The binder covers a largely helical patch on HypA, a hydrogenase maturation factor from Halobacteria. This surface takes in the target's N-terminus and mixes nonpolar side chains with amides and acids. Facing it are helices 1 and 3 of a 64-residue minibinder.

Target sequence: MHEISIANGILSRAVDAANEHGADRIDALTIEIGRATHVNPEQVVFCLEAITDSTPAAEATIRTETIQPRAECDCGWEGTPESLDLPGGFAPNIRCPDCGQRADLVRGRECRLASIEVPDASPEDKPPARRADDVRGSPS

Starting binder: SYHMELMEKMRKKALRKYPGKKPAERVNALWAEAEENGEKNPELYFDRFGNLFMELKAEAEAAQ

Every structure and effect described here is computed from a modelled interface, not measured. Each mutant is built on, and compared with, the best design so far, called the reference. All mutations are in the binder.

## Mutant 1: p.Phe53Tyr

Binder Phe53, in helix 3, rests against target Phe46. What happens when p.Phe53Tyr adds a hydroxyl?

Prediction: The mutant ranks lower and cannot be placed reliably on the target. The hydroxyl may be costly to bury.

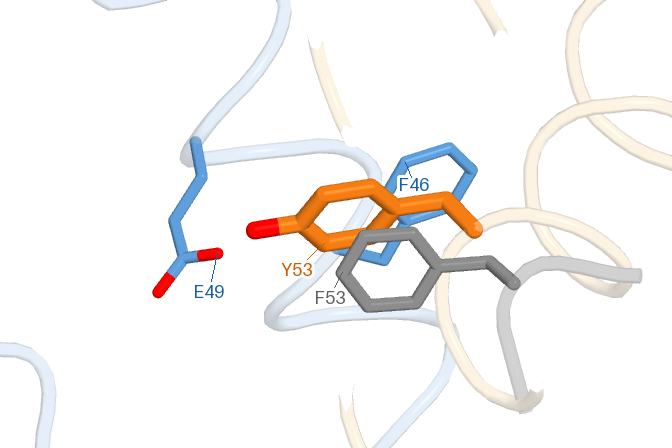
The p.Phe53Tyr mutant laid onto the reference pose, with the old side chain gray, the new one orange, and target Phe46 and Glu49 blue. Here and below, any dashes link polar atoms that lie close in one sampled model; a bond that most other predictions lack is treated as absent in the text.

## Mutant 2: p.Met54Tyr

Next door, binder Met54 lies against target Glu42 and Gln43. How does p.Met54Tyr fare?

Prediction: It is predicted to diminish binding, and the pose becomes uncertain. A rigid ring probably fits less easily than flexible methionine.

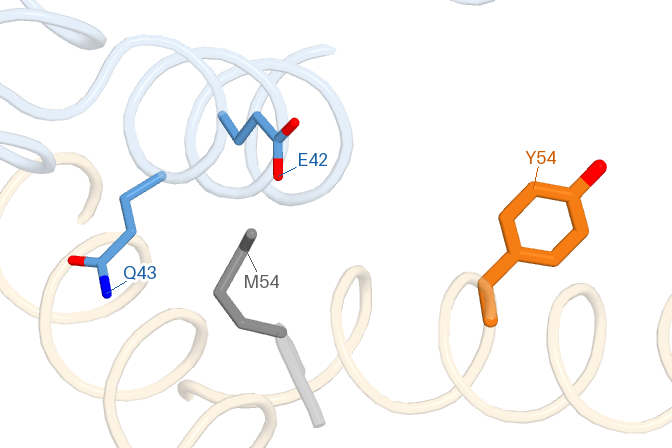
The p.Met54Tyr mutant laid onto the reference pose beside target Glu42 and Gln43.

## Mutant 3: p.Ala14Leu

Binder Ala14, in helix 1, makes no consistent target contact. What does the larger side chain of p.Ala14Leu do?

Prediction: This mutant ranks far higher and becomes the reference. Leu14 reaches target Phe46, probably filling a nonpolar gap. Binder Met10 also meets target Ile4, and the backbone of binder Gly50 replaces binder Asn51 in hydrogen bonding to target Gln43. Binder Arg16 loses its salt bridge to target Asp53.

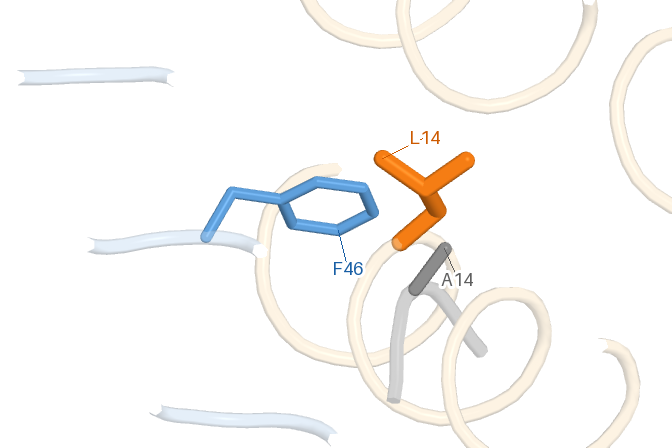
The p.Ala14Leu mutation beside target Phe46.

## Mutant 4: p.Met54Tyr with Leu14

In the new reference, binder Met54 touches target Gln43. How does p.Met54Tyr behave in this setting?

Prediction: It ranks far lower. Tyr54 keeps that contact and hydrogen bonds to target Asn40, but binder Met10 and Glu43 let go of target Ile4 and Met1, respectively. Accommodating the ring may shift the whole binder.

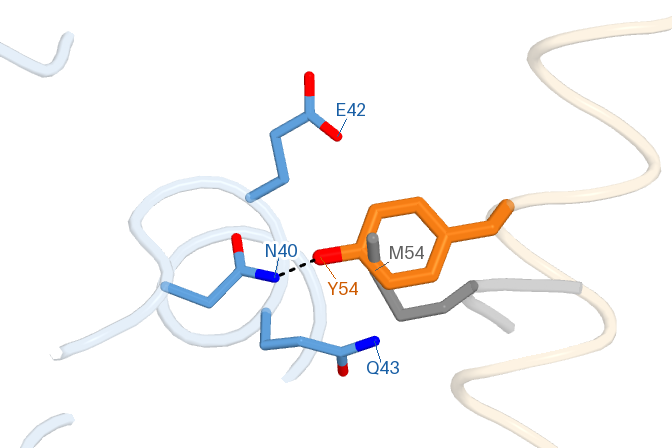
The p.Met54Tyr mutation with target Asn40, Glu42 and Gln43.

## Mutant 5: p.Lys9His/p.Met10Tyr/p.Lys17Arg

Along binder helix 1, Lys9 touches target Ala50, Met10 touches target Ile4 and Phe46, and Lys17 pairs with target Glu49. What follows from p.Lys9His/p.Met10Tyr/p.Lys17Arg?

Prediction: The trio is predicted to diminish binding sharply, leaving no dependable pose. Tyr10 might crowd the nonpolar center, but the three effects cannot be separated.

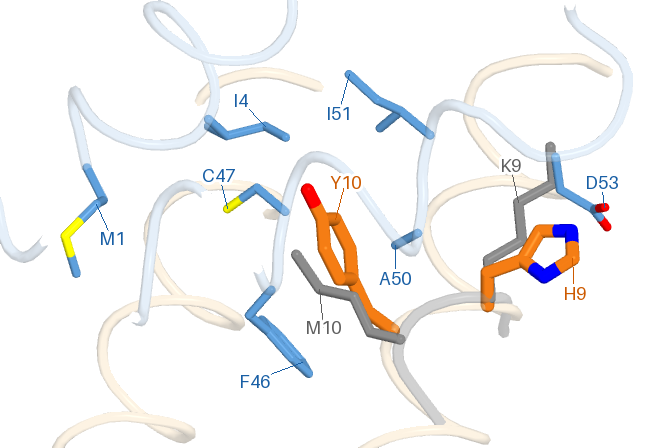
The p.Lys9His/p.Met10Tyr mutations near target Ile4, Phe46 and Ala50.

## Mutant 6: p.Phe46Tyr

The binder has its own Phe46, in helix 3, which contacts target Ile4. What does p.Phe46Tyr change?

Prediction: The ranking hardly moves, so the reference stays. Tyr46 touches target Met1 and Ile4, while binder Leu6 replaces binder Lys13 against target Ala50. This site seems to have room for a hydroxyl.

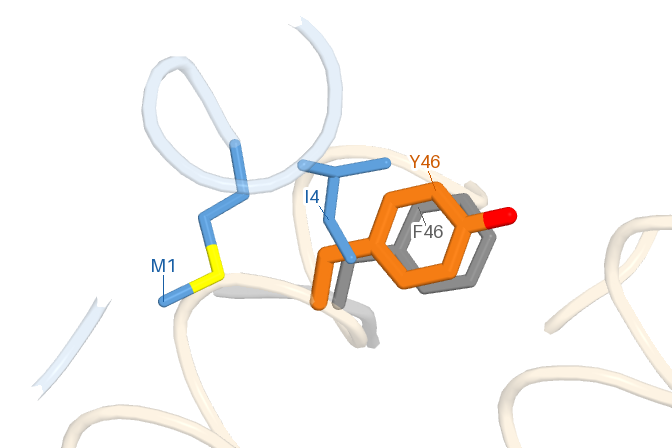
The p.Phe46Tyr mutation beside target Met1 and Ile4.

## Mutant 7: p.Lys9Tyr/p.Met10Tyr/p.Phe53Tyr

Binder Lys9 meets target Ala50, binder Met10 meets target Ile4 and Phe46, and binder Phe53 meets target Glu42 and Phe46. How does p.Lys9Tyr/p.Met10Tyr/p.Phe53Tyr compare?

Prediction: It ranks far lower, with no convincing placement. Tyr53 is unfavorable alone in the starting design and plausibly contributes, though each mutation's share is unknown.

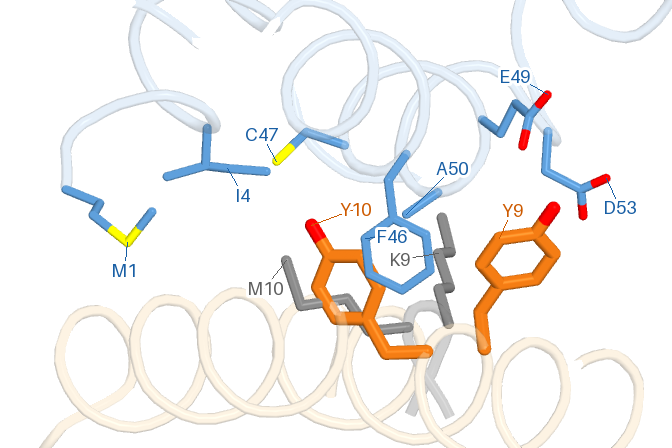
The p.Lys9Tyr/p.Met10Tyr mutations near target Ile4, Phe46 and Ala50.

## Mutant 8: p.Tyr2Met

Binder Tyr2, at the start of helix 1, hydrogen bonds to target Asn8. What is the effect of p.Tyr2Met?

Prediction: Modelled binding is essentially unchanged, and Tyr2 is retained. Met2 finds no lasting contact, suggesting that the hydrogen bond contributes little.

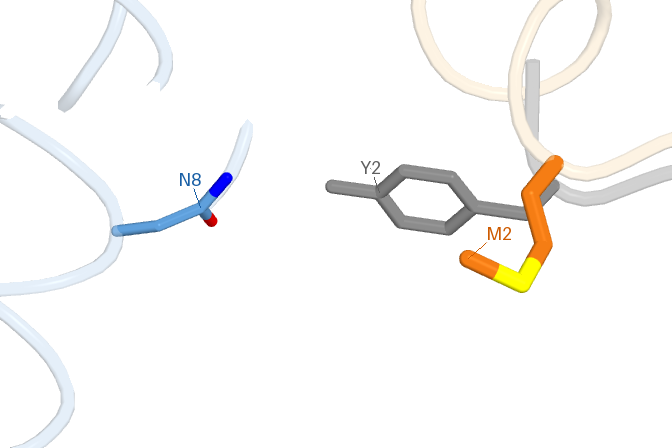
The p.Tyr2Met mutation with target Asn8.

## Mutant 9: p.Phe53Val

The ring of binder Phe53 sits against target Glu42 and Phe46. What if p.Phe53Val shrinks this side chain?

Prediction: The mutant ranks far lower, and its pose is unreliable. Valine is probably too short to replace the ring, and it is also less suited to helices.

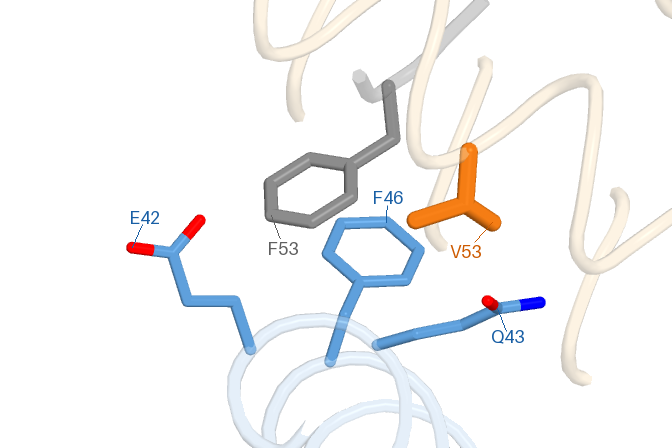
The p.Phe53Val mutation with target Glu42, Gln43 and Phe46.

## Mutant 10: p.Glu43Asp

Binder Glu43, in helix 3, hydrogen bonds to the backbone of target Met1. Does shortening it through p.Glu43Asp matter?

Prediction: The mutant ranks about level with the reference, which stays. Asp43 makes the same bond, so either acid appears able to reach.

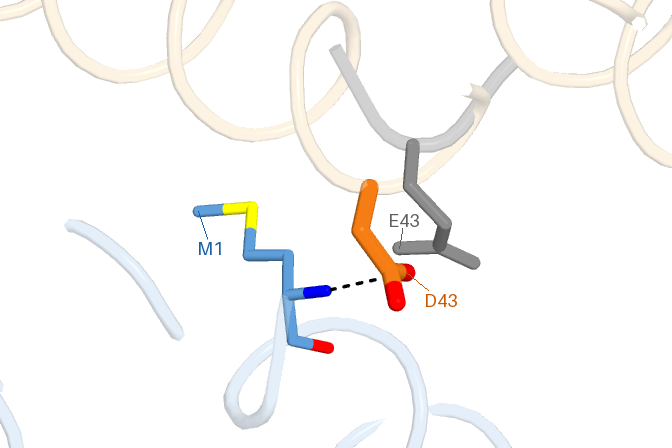
The p.Glu43Asp mutation beside target Met1.

## Mutant 11: p.Met54Phe

Where binder Met54 meets target Gln43, p.Met54Phe introduces a ring with no hydroxyl. How does it do?

Prediction: It is predicted to diminish binding greatly. Phe54 only grazes target Asn40 and Gln43. Together with the tyrosine results, this points to ring shape or bulk as the likely problem.

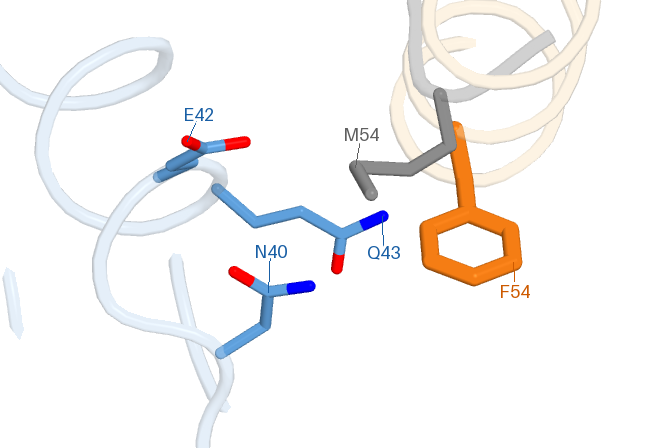
The p.Met54Phe mutation with target Asn40, Glu42 and Gln43.

## Mutant 12: p.Asp47Trp

Binder Asp47, in helix 3, just brushes target Met1. What comes of the much bulkier p.Asp47Trp?

Prediction: It ranks lower. Trp47 finds no stable partner, and binder Met10, Lys13 and Lys17 lose their respective contacts with target Ile4, Ala50 and Glu49. The bulk may disturb how the binder sits.

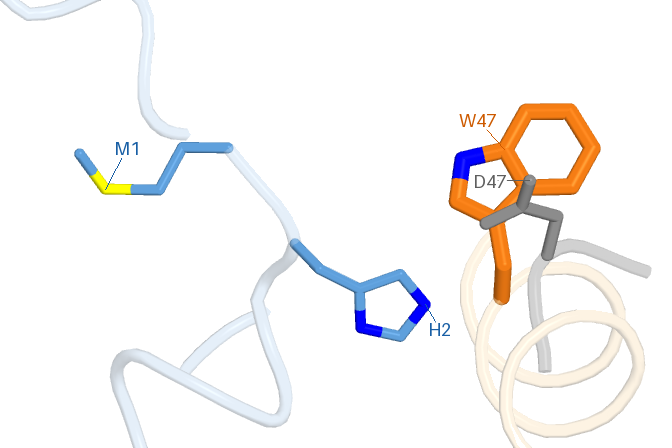
The p.Asp47Trp mutation near target Met1 and His2.

## Mutant 13: p.Leu6Val/p.Leu14Phe/p.Lys57His

Binder Leu6 and Leu14 touch target Ile4 and Phe46, respectively, while Lys57 in binder helix 3 forms a salt bridge with target Glu42. Where does p.Leu6Val/p.Leu14Phe/p.Lys57His land?

Prediction: It ranks far lower, without a trustworthy pose. Shorter reach at position 6, crowding at 14 and lost charge at 57 are all possible causes.

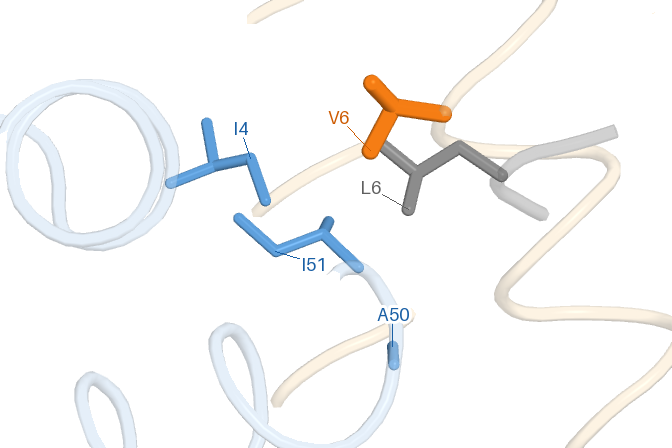
The p.Leu6Val mutation with target Ile4, Ala50 and Ile51.

## Mutant 14: p.Lys13Tyr

Binder Lys13, in helix 1, lies across target Glu49 and Ala50. How does p.Lys13Tyr affect the interface?

Prediction: It is predicted to boost binding and joins Leu14 in the reference. Tyr13 contacts target Phe46 and Glu49, and binder Phe49 now reaches target Phe46 too. Covering that ring more fully may outweigh the loss of the salt bridge from binder Lys17 to target Glu49.

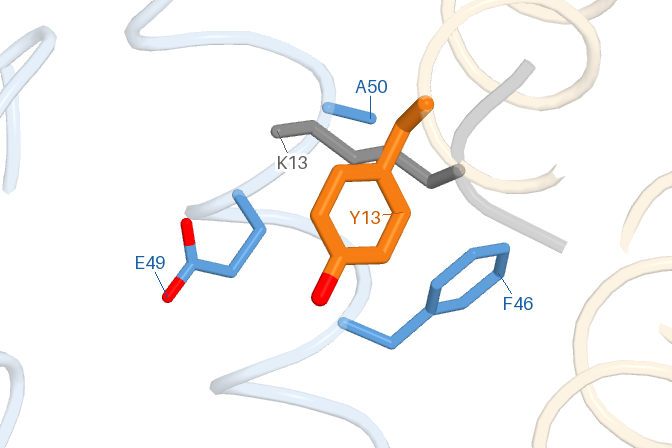
The p.Lys13Tyr mutation with target Phe46, Glu49 and Ala50.

## Mutant 15: p.Phe49Val

Binder Phe49, in helix 3, now leans on target Phe46. What does p.Phe49Val do there?

Prediction: The mutant ranks lower. Val49 still touches that ring, and binder Tyr13 even adds a hydrogen bond to target Glu49 and a contact with target Ala50. The contacts do not explain the drop.

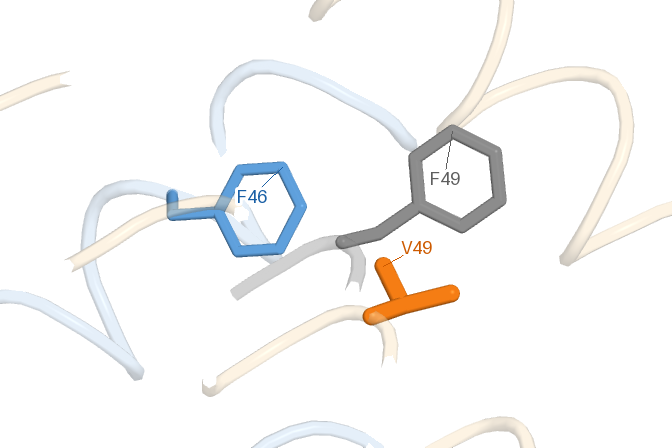
The p.Phe49Val mutation beside target Phe46.

## Mutant 16: p.Leu6Gln/p.Tyr13Leu/p.Glu43Asp

Binder Leu6 touches target Ile4, binder Tyr13 touches target Phe46 and Glu49, and binder Glu43 bonds to the backbone of target Met1. How does p.Leu6Gln/p.Tyr13Leu/p.Glu43Asp fare?

Prediction: It ranks higher, and all three mutations enter the reference. Gln6 contacts target Ile4 and Ile51 and hydrogen bonds to target Asn8. Leu13 spans target Phe46, Glu49 and Ala50, and Asp43 keeps the backbone bond. Binder Met10 gains target Cys47 and binder Lys17 recovers its salt bridge, while binder Phe49 leaves target Phe46. Since Asp43 alone is neutral in an earlier reference, the gain probably comes from Gln6, Leu13 or both.

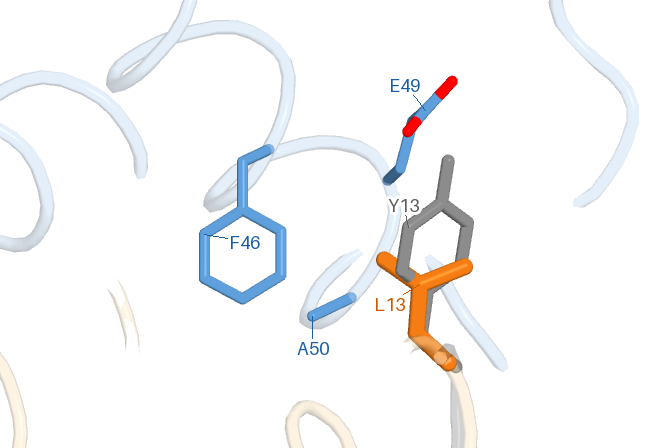
The p.Tyr13Leu mutation with target Phe46, Glu49 and Ala50.

## Mutant 17: p.Lys57Tyr

Binder Lys57 holds a salt bridge with target Glu42. What happens with p.Lys57Tyr?

Prediction: It is predicted to diminish binding substantially. Tyr57 lies against target Glu42 and hydrogen bonds to it, probably a poor substitute for paired charges. Nearby contacts rearrange, and binder Tyr2 and Gln6 both lose their hydrogen bonds to target Asn8.

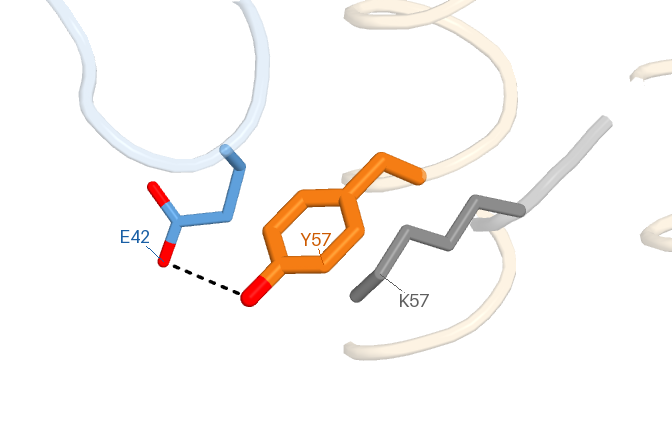
The p.Lys57Tyr mutation beside target Glu42.

## What the target asks of a binder

The best design overall is mutant 16. It differs from the starting binder by p.Leu6Gln/p.Lys13Leu/p.Ala14Leu/p.Glu43Asp, ranks far higher, and has a confidently predicted interface.

Final binder: SYHMEQMEKMRKLLLRKYPGKKPAERVNALWAEAEENGEKNPDLYFDRFGNLFMELKAEAEAAQ

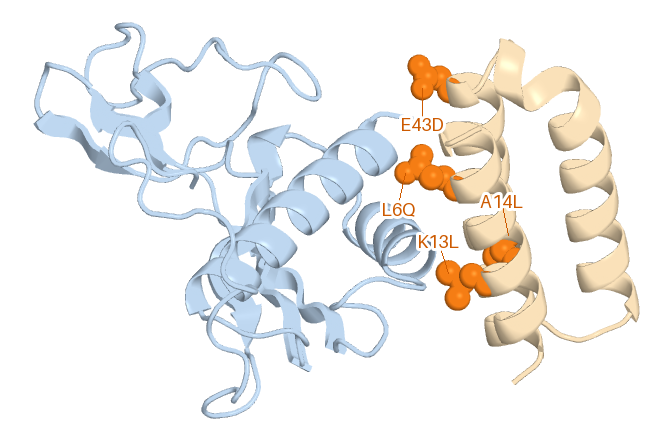
The final complex, with the target pale blue, the binder pale orange and side chains that differ from the start as orange spheres.

Above all, the predictions favor nonpolar cover around target Phe46, supplied by binder Met10, Leu13, Leu14 and Phe53. Leucine at 14 gives the largest single gain, and phenylalanine at 53 outranks both tyrosine and valine. At 13, tyrosine outranks lysine, and leucine works as part of a combination.

Around this center, they favor flexible methionine at binder position 54 and positively charged lysine at 57, opposite target Glu42. The best design also pairs binder Gln6 with target Asn8 and binder Lys17 with target Glu49, though neither position is tested alone. Binder positions 2, 43 and 46 tolerate the substitutions tried.

The binder changes to avoid, by these predictions, are aromatic rings at 54, tyrosine at 57, tryptophan at 47 and valine at 49. Tyrosine at 10 is also suspect, although it appears only alongside other mutations.